Biochemist: How does a nanobody grip a site that mixes basic side chains, acidic ones and exposed leucines? The target is a HicA family addiction module toxin from Candidatus Lloydbacteria.

Target: MGEGYRRKINNCTPANVLSMFDRLGGFSTKECRRHTKVTHDKTSSATLVPRHSKINRHLLRDIIEDYLVAKLGFDEEEVYKNLKC

Starting nanobody: QVQLQESGGGLVQAGDSLRLSCAASGRTSSFATMGWFRQAPGKEREFVAASGSNTYYADSVKGRFTISRNNAKNTVYLQMNSLKPEDTAVYYCVALLLDLPLEELDPFAFFYWGQGTQVTVSS

Modelled complex:
């Protein structure tokens, strides 16, 4: 994980993050009061994306590295290519 | 990497008490929500208790179980009093960076899970 990837996560909106999931494909979303629940269709494993304000960079890193990469096996570089903030 | 480690389970008699502990490691920021789920043999995982901005309990444990936290140690506790055979289950610690309302406390809302600790209550 290079320096440029870490800077990309500092100013992401909820919309930016949800768009990343849409570009990756294979996810379904459900809006809840404070969060959008994002479910991986094949495994039913889910994560939560806040609906308001900029996304905390530590939360976004956890979503990318722990959920998408470590748990679901996505390629880290590919995930970051689809994150457009 | 985040790890959750439960301890304190065991075999006890009905009416006894147990205290479960769960220590989180692998990150410097504290979790907004920590809590407990349990799974009895042949049943789905069910919510037990959660501590965040608010504290919540399943109806079946209200008045008997108390959740508490030590944020300096990244540790959550579950004090279980007046145990019943129906409380027999594997108890799982859970953690999340987000604060959740009661209606969102389901097994799929939590990403970080402990390995579980067995609690067996004999009659």
């Amino acid at each position: 994980m290079g320096e440029g990837y870490r800077r990309k996560i500092n100013n992401c909106t909820p919309a930016n993050v949800l768009s990343m999931f849409d570009r990756l494909g294979g996810f379904s979303t459900k809006e809840c009061r404070r969060h959008t629940k994002v479910t991986h269709d094949k495994t039913s494993s889910a994560t939560l994306v806040p609906r308001h304000s900029k996304i905390n960079r530590h939360l976004l890193r956890d979503i990318i590295e722990d959920y998408l990469v470590a748990k679901l096996g996505f390629d880290e570089e590919e995930v970051y290519k689809n994150l457009k903030c | 990497q985040v790890q959750l480690q439960e301890s304190g389970g065991g075999l006890v008699q009905a009416g006894d008490s147990l205290r479960l502990s769960c220590a989180a490691s692998g990150r410097t920021s504290s979790f907004a929500t920590m809590g407990w789920f349990r799974q009895a043999p042949g049943k789905e995982r069910e919510f037990v208790a959660a501590s965040g901005s608010n504290t919540y309990y399943a109806d079946s444990v209200k008045g008997r179980f108390t959740i508490s936290r030590n944020n300096a140690k990244n540790t959550v506790y579950l004090q279980m009093n007046s145990l019943k055979p129906e409380d027999t289950a594997v108890y799982y610690c859970v953690a999340l960076l987000l604060d959740l309302p009661l209606e969102e406390l389901d097994p799929f809302a939590f990403f970080y899970w402990g390995q579980g600790t067995q609690v067996t209550v004999s009659s």

Structural biologist: Mostly through its CDR3 loop, in the starting model. Every structure and outcome here comes from computation, not measurement. Numbering is sequential along each chain. Swaps are always in the binder, and the residues they touch are the target's.

Biochemist: Leu100 rests on Leu48, and Phe111 on Asp66, Tyr67 and Lys71. What does L100S+F111Y do to affinity?

Structural biologist: Predicted affinity holds steady, and the start remains our baseline. Ser100 grazes His35 and Leu48, while Tyr111 has no lasting partner, so the old contacts seem dispensable.

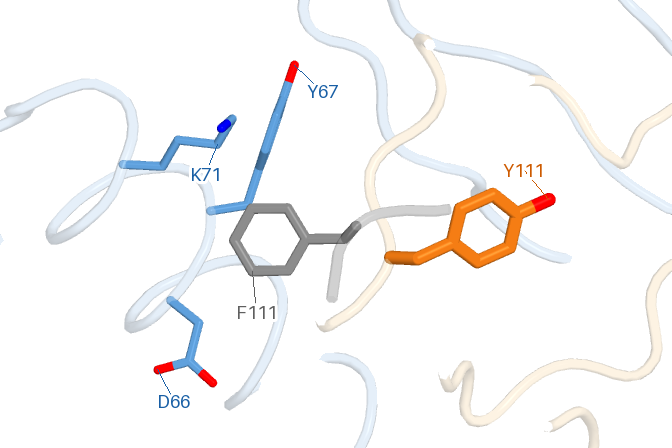
F111Y near target Asp66, Tyr67 and Lys71, with the old side chain gray, the new orange and the target's residues blue. Each close-up shows one of several predicted models, with close polar atoms joined by dashes; some don't hold up in repeat predictions, and the text doesn't count them.

Biochemist: Asp99 forms a salt bridge with Arg34, and Tyr112 hydrogen-bonds to Asp62 and Asp66. Would D99N+Y112F make a poorer binder?

Structural biologist: Yes, a poorer one is predicted. No reliable pose emerges, but the missing charge, the missing hydroxyl or both could be responsible.

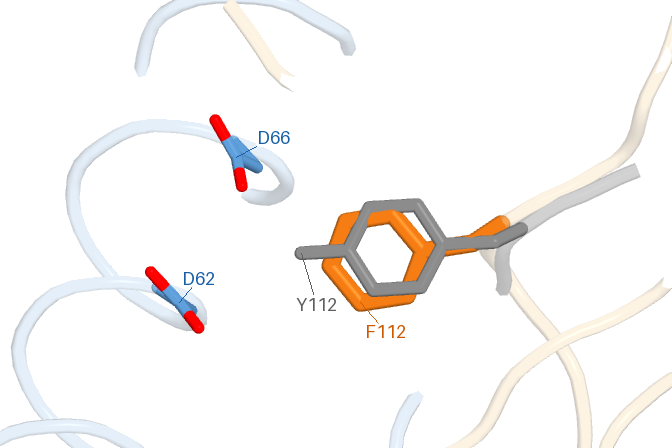
Y112F near target Asp62 and Asp66.

Biochemist: L100F+Y112V changes the leucine on Leu48 and that same tyrosine. Does it strengthen, weaken or preserve binding?

Structural biologist: Weakens it, by this estimate. The pose is uncertain; valine may fall short of the aspartates, or phenylalanine may crowd Leu48.

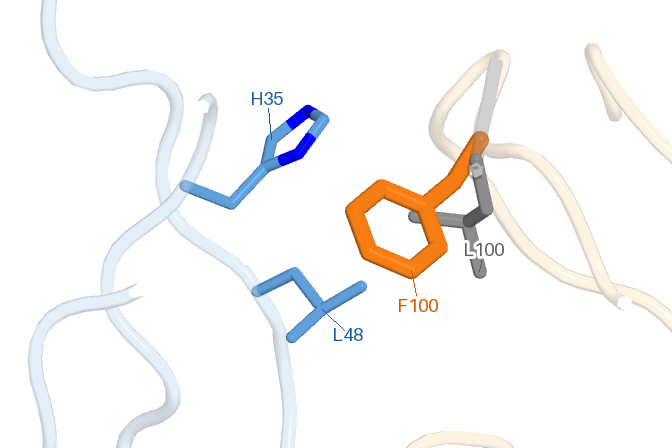
L100F near target His35 and Leu48.

Biochemist: Leu97 lies against Leu59, and Phe111 against the helix bearing Tyr67. How would you characterise L97V+F111N?

Structural biologist: Unfavourable: predicted binding suffers. With no dependable pose, I can only suspect that the smaller side chains bury less surface.

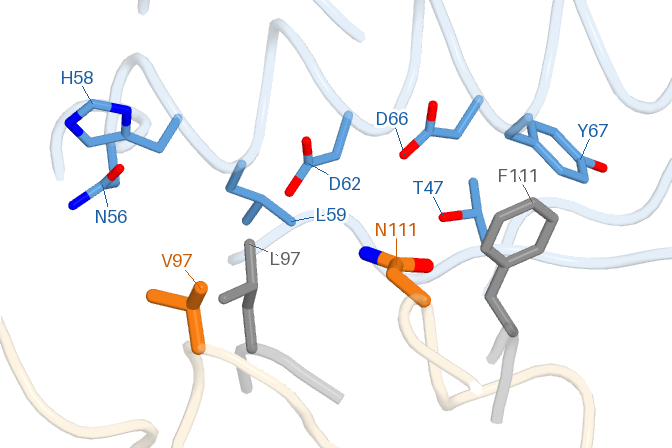
L97V+F111N near target Leu59, Asp62, Asp66 and Tyr67.

Biochemist: Pro101 just brushes Arg33, and Phe111 sits on that helix. Would P101D+F111Y disrupt binding?

Structural biologist: No, it greatly enhances predicted binding and becomes the baseline. Asp101 forms salt bridges with Arg33 and Arg34, Tyr111 has no stable contact, and binder Phe110 gains a backbone hydrogen bond to Ala46. Charge pairing is the likeliest explanation, though P101D is never tried alone.

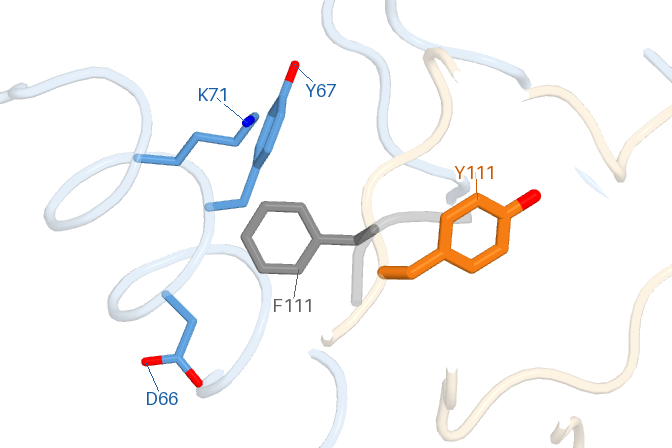
F111Y near target Asp66, Tyr67 and Lys71.

Biochemist: Leu98 nestles among His35, Leu48, Pro50 and Leu59, while Glu103 skims Arg33. What does L98F+E103R do to affinity?

Structural biologist: Lowers it sharply in the prediction, leaving no trustworthy pose. The ring may fit badly, and the target's arginines may repel Arg103.

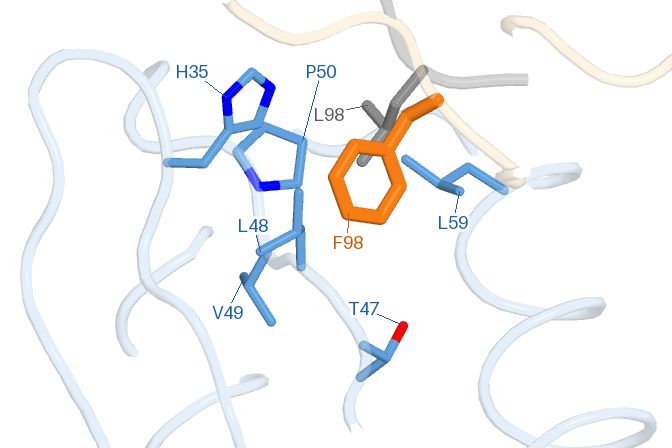
L98F near target His35, Leu48, Pro50 and Leu59.

Biochemist: Leu96 has no regular partner, and Asp106 pairs with Lys37. Suppose L96H+D106E were present. Would the binder be poorer?

Structural biologist: No, it is predicted to be better, and this is the new baseline. His96 grazes Leu59 and Glu106 loses the salt bridge. The pose shifts, bringing binder Arg27, Asp99 and Phe108 against His58, Arg34 and Lys37 respectively, but breaking the backbone bonds to Ala46. These contacts don't readily explain the gain.

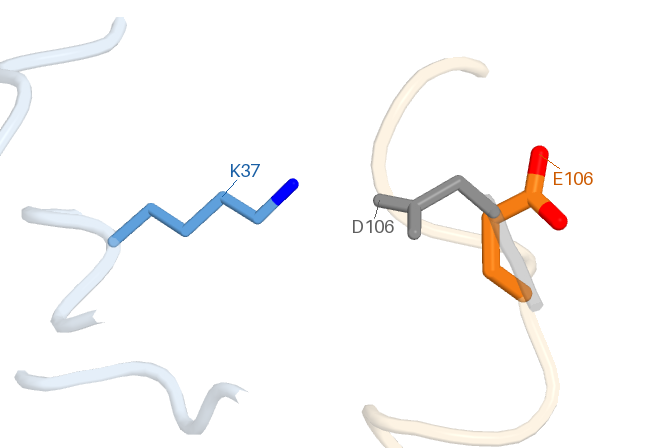
D106E near target Lys37.

Biochemist: Leu98 touches His35, Pro50 and Leu59, and Asp101 bridges both arginines. What is your estimate for L98T+D101W?

Structural biologist: Much weaker binding, by this estimate. Thr98 hydrogen-bonds to His35, and Trp101 lies against the arginines. That is probably poor compensation for lost nonpolar packing and charge pairing.

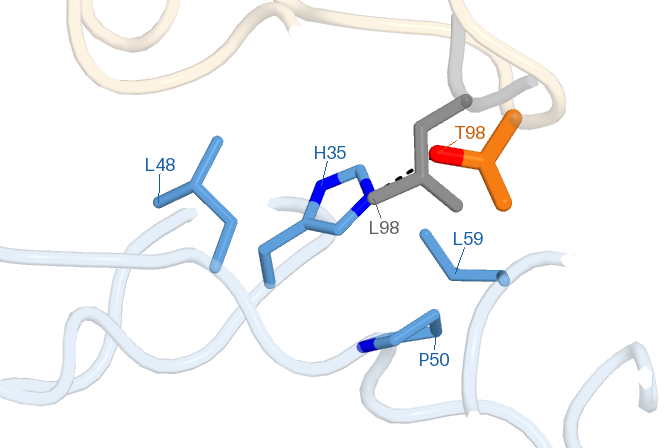
L98T near target His35, Leu48, Pro50 and Leu59.

Biochemist: Characterise L98N+D101P, which replaces the same packed leucine and paired aspartate.

Structural biologist: Very unfavourable for predicted binding. The pose is unresolved, but asparagine presumably suits the nonpolar patch badly, and proline offers the arginines no charge.

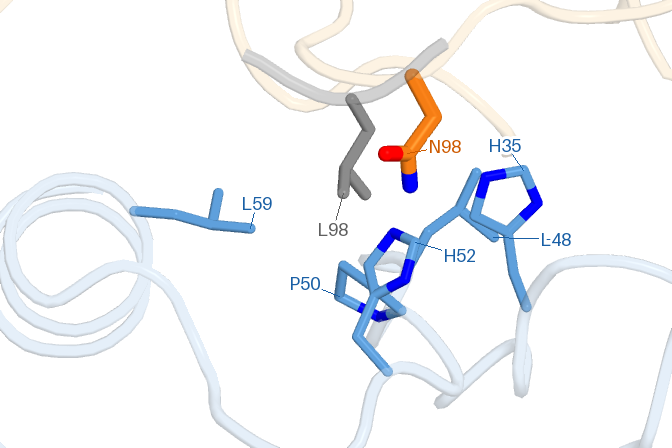
L98N near target His35, Leu48, Pro50 and Leu59.

Biochemist: Leu100 now only brushes Arg34, His35 and Leu48, next to Asp101's salt bridges. Would L100I+D101S disrupt binding?

Structural biologist: Yes, modelled binding weakens. Ile100 grazes Leu48, and Ser101 holds on to nothing. With binder Leu98 intact this time, suspicion falls more clearly on the lost acid, although isoleucine could contribute.

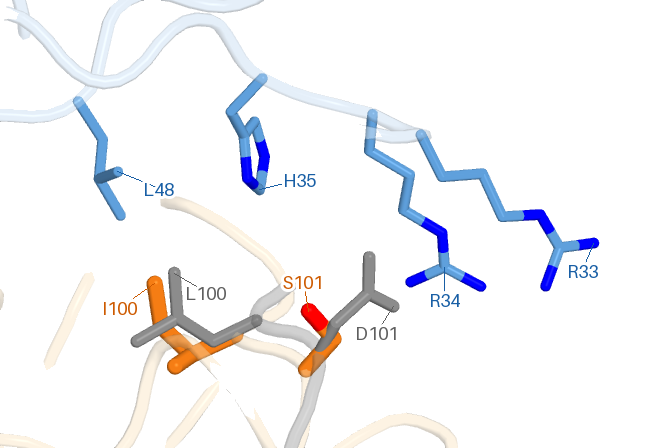
L100I+D101S near target Arg33, Arg34, His35 and Leu48.

Biochemist: Gly52 in CDR2 makes no lasting contact, while Phe108 covers Lys37, Ala46, Thr47 and Leu48. What does G52S+F108E do to affinity?

Structural biologist: Lowers it, as computed. Ser52 stays unengaged, while Glu108 touches Ser44 and bonds to Ala46 through its backbone. These strands may prefer a broad ring to another acid.

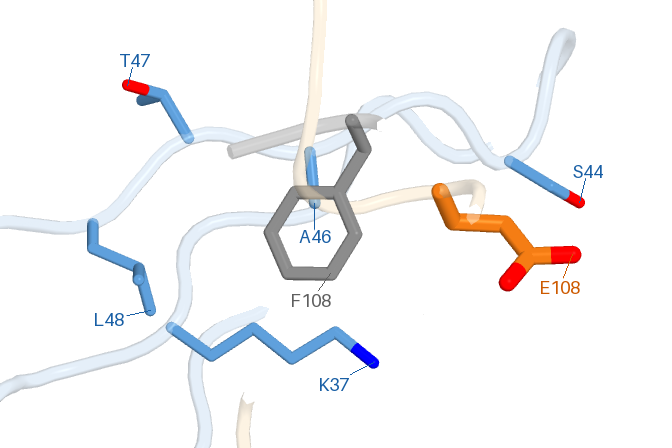
F108E near target Lys37, Ser44, Ala46 and Leu48.

Biochemist: Ala109 hardly reaches Leu48; Tyr111 now hydrogen-bonds to Thr47 and leans on Asp62 and Asp66. Would A109V+Y111F make a poorer binder?

Structural biologist: No, a better one in the model, so it becomes the baseline. Val109 packs against Leu48, and Phe111 has no steady partner. The pose shifts, restoring a salt bridge from binder Arg27 to Asp62. Valine's extra methyl groups plausibly fill a gap, though either swap could matter.

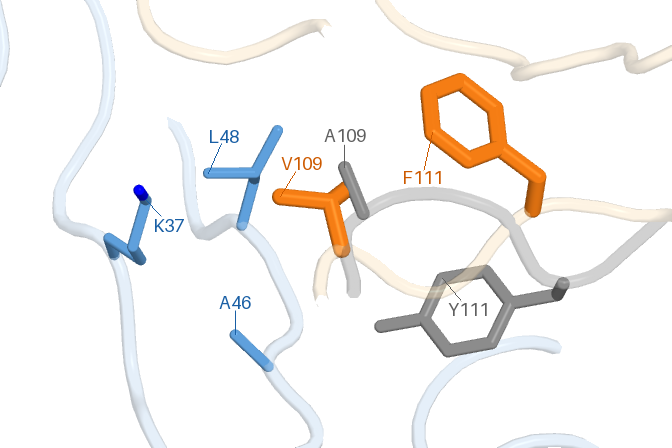
A109V+Y111F near target Lys37, Ala46 and Leu48, with the old binder laid onto the new pose.

Biochemist: In this baseline, Leu98 has its original partners and Glu106 pairs with Lys37. Does L98F+E106D strengthen, weaken or preserve binding?

Structural biologist: Weakens it, by this estimate. Phe98 keeps those partners and adds Ile63, and Asp106 keeps the salt bridge, but binder Tyr112 loses its hydrogen bond to Asp62. Perhaps the bulkier ring disturbs the surrounding fit.

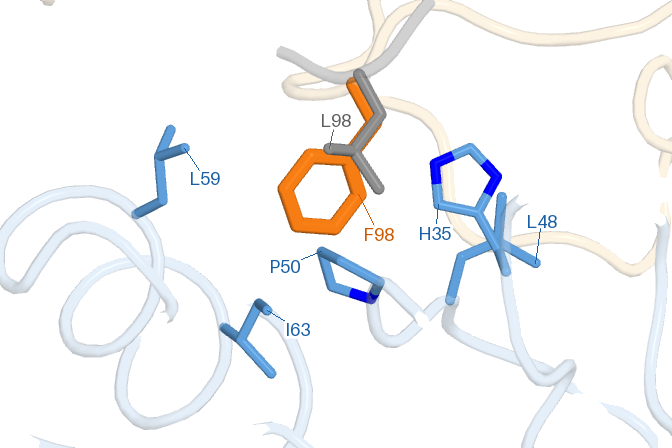
L98F near target His35, Leu48, Pro50, Leu59 and Ile63.

Biochemist: Val109 meets Leu48. Phe110 bonds to the Ala46 backbone and rests on Asp66, Tyr67 and Lys71. Characterise V109M+F110Y.

Structural biologist: Unfavourable: computed binding suffers. Met109 spreads across Ala46, Thr47 and Leu48, but Tyr110 disengages as the pose shifts. The added bulk may push the loop out of register.

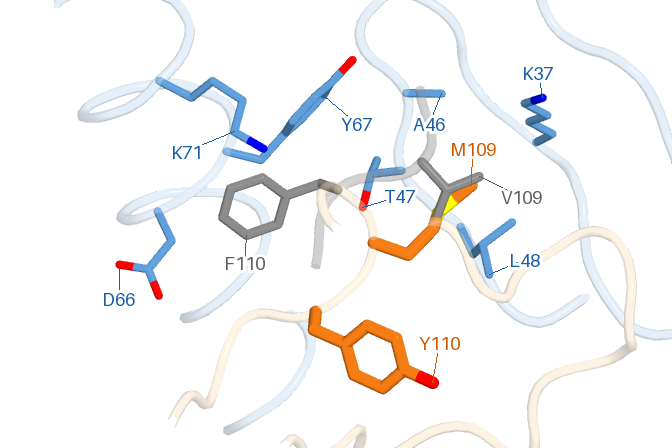
V109M+F110Y near target Ala46, Leu48, Asp66, Tyr67 and Lys71.

Biochemist: Asp101 now pairs with Arg34, and Tyr112 hydrogen-bonds to Asp62 and Asp66. Would D101E+Y112F disrupt binding?

Structural biologist: No, predicted binding looks undisturbed, and the baseline stays. Glu101 pairs with Arg33, and Phe112 still lies against both aspartates. Either acid seems to serve, and the hydroxyl looks optional here.

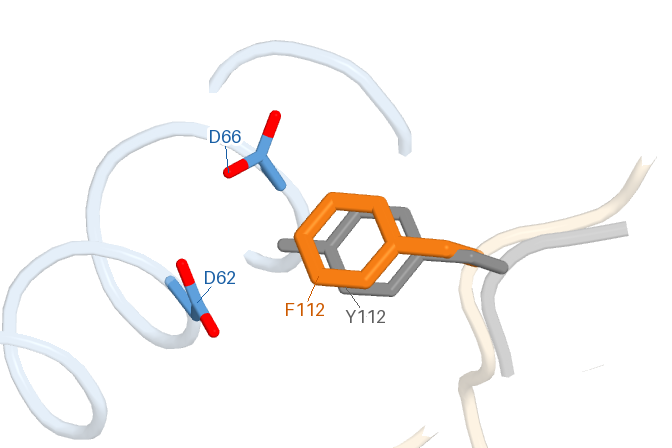
Y112F near target Asp62 and Asp66.

Biochemist: Asp99 holds Arg34 by a salt bridge and a backbone hydrogen bond, while Leu100 skims Arg34, His35 and Leu48. What does D99N+L100D do to affinity?

Structural biologist: Predicted affinity falls steeply. Neither new residue keeps a contact. Moving the charge along by one position apparently cannot replace Asp99, and an acid near Leu48 may carry its own cost.

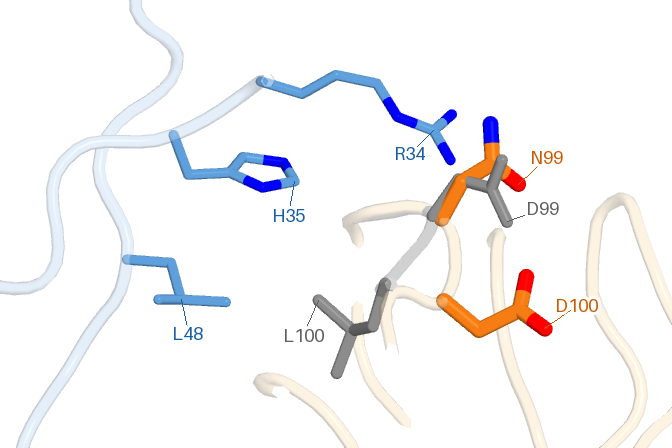
D99N+L100D near target Arg34, His35 and Leu48.

Biochemist: Arg27 in CDR1 pairs with Asp62, and His96 grazes Leu48. With R27Y+H96F, would the binder be poorer?

Structural biologist: No, it is expected to be about as good, so the baseline stands. Tyr27 hydrogen-bonds to Asp62, and Phe96 settles on Leu48 as binder Val109 loses that contact. The gains and losses may cancel.

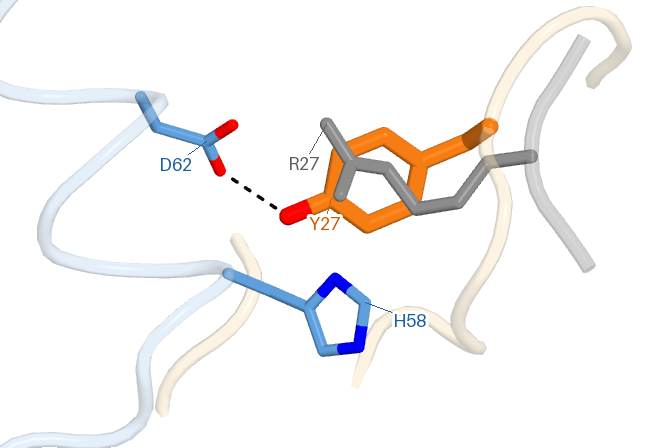
R27Y near target His58 and Asp62.

Biochemist: Asp101 engages Arg34, and Val109 covers Leu48. What is your estimate for D101P+V109A?

Structural biologist: Weaker binding is predicted. In a shifted pose, Pro101 only brushes His35, and Ala109 scarcely reaches Leu48. That fits a role for the acid, the valine or both.

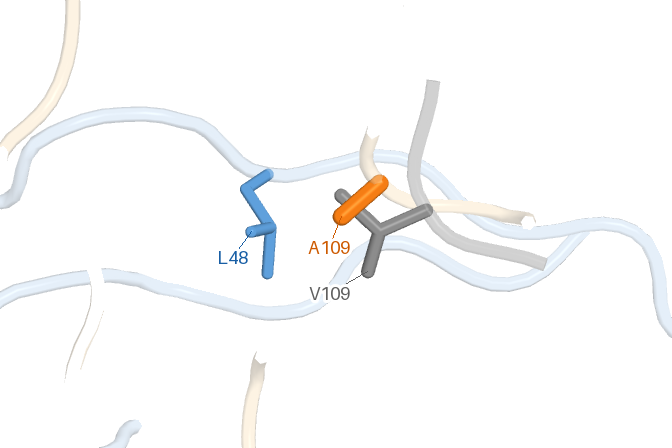
V109A near target Leu48, with the old binder laid onto the new pose.

Biochemist: Leu97 rests on His58 and Leu59; Phe108 touches Ser44 and bonds to the Ala46 backbone. Would L97D+F108P disrupt binding?

Structural biologist: Yes, modelled binding weakens, and the pose moves. Asp97 hydrogen-bonds to Asn56 but sits near Asp62, which probably repels it. Pro108 merely grazes Lys71, and its lack of an amide hydrogen may explain the lost backbone bond.

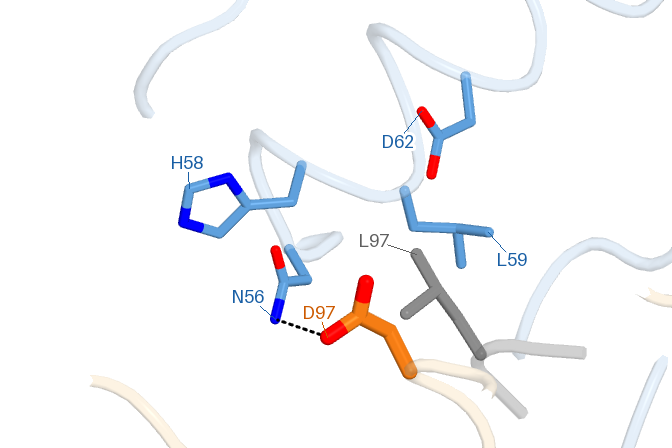
L97D near target Asn56, His58, Leu59 and Asp62.

Biochemist: Which design is best overall?

Structural biologist: The baseline reached with A109V+Y111F, which has a confidently modelled interface and is predicted to bind far better than the start. It carries L96H+P101D+D106E+A109V, with position 111 back to phenylalanine.

Its sequence: QVQLQESGGGLVQAGDSLRLSCAASGRTSSFATMGWFRQAPGKEREFVAASGSNTYYADSVKGRFTISRNNAKNTVYLQMNSLKPEDTAVYYCVAHLLDLDLEELEPFVFFYWGQGTQVTVSS

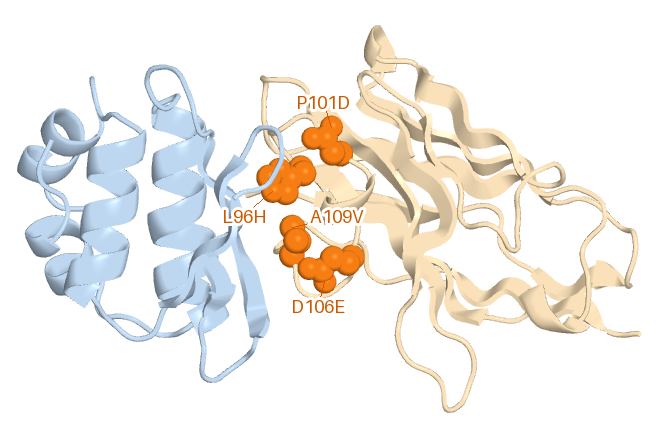
The final complex, with the target pale blue, the binder pale orange and side chains that differ from the start as orange spheres.

Biochemist: So what does this target want from a binder?

Structural biologist: The predictions favour a CDR3 that matches each patch chemically, though paired swaps make individual roles inferences. For the target's Arg33 and Arg34, they favour aspartate at binder position 99 and either acid at 101. In the best design, binder Glu104 also meets His35, and Glu106 meets Lys37.

Over the target's Leu48 and Leu59, they favour moderately sized nonpolar residues: leucine at 97 and 98, and valine at 109. Binder Phe108 and Phe110 supply rings and backbone bonds to Ala46, while tyrosine or phenylalanine at 112 covers Asp62 and Asp66. Binder positions 27 and 96 look more tolerant.

The predictions argue against removing the acids at 99 or 101, making 98 larger or polar, enlarging 109 and 110 together, or putting arginine at 103. Designs with proline at 108, or acids at 97, 100 or 108, also fare worse, so negative charge seems to help where a basic partner faces it, and not simply anywhere on the loop.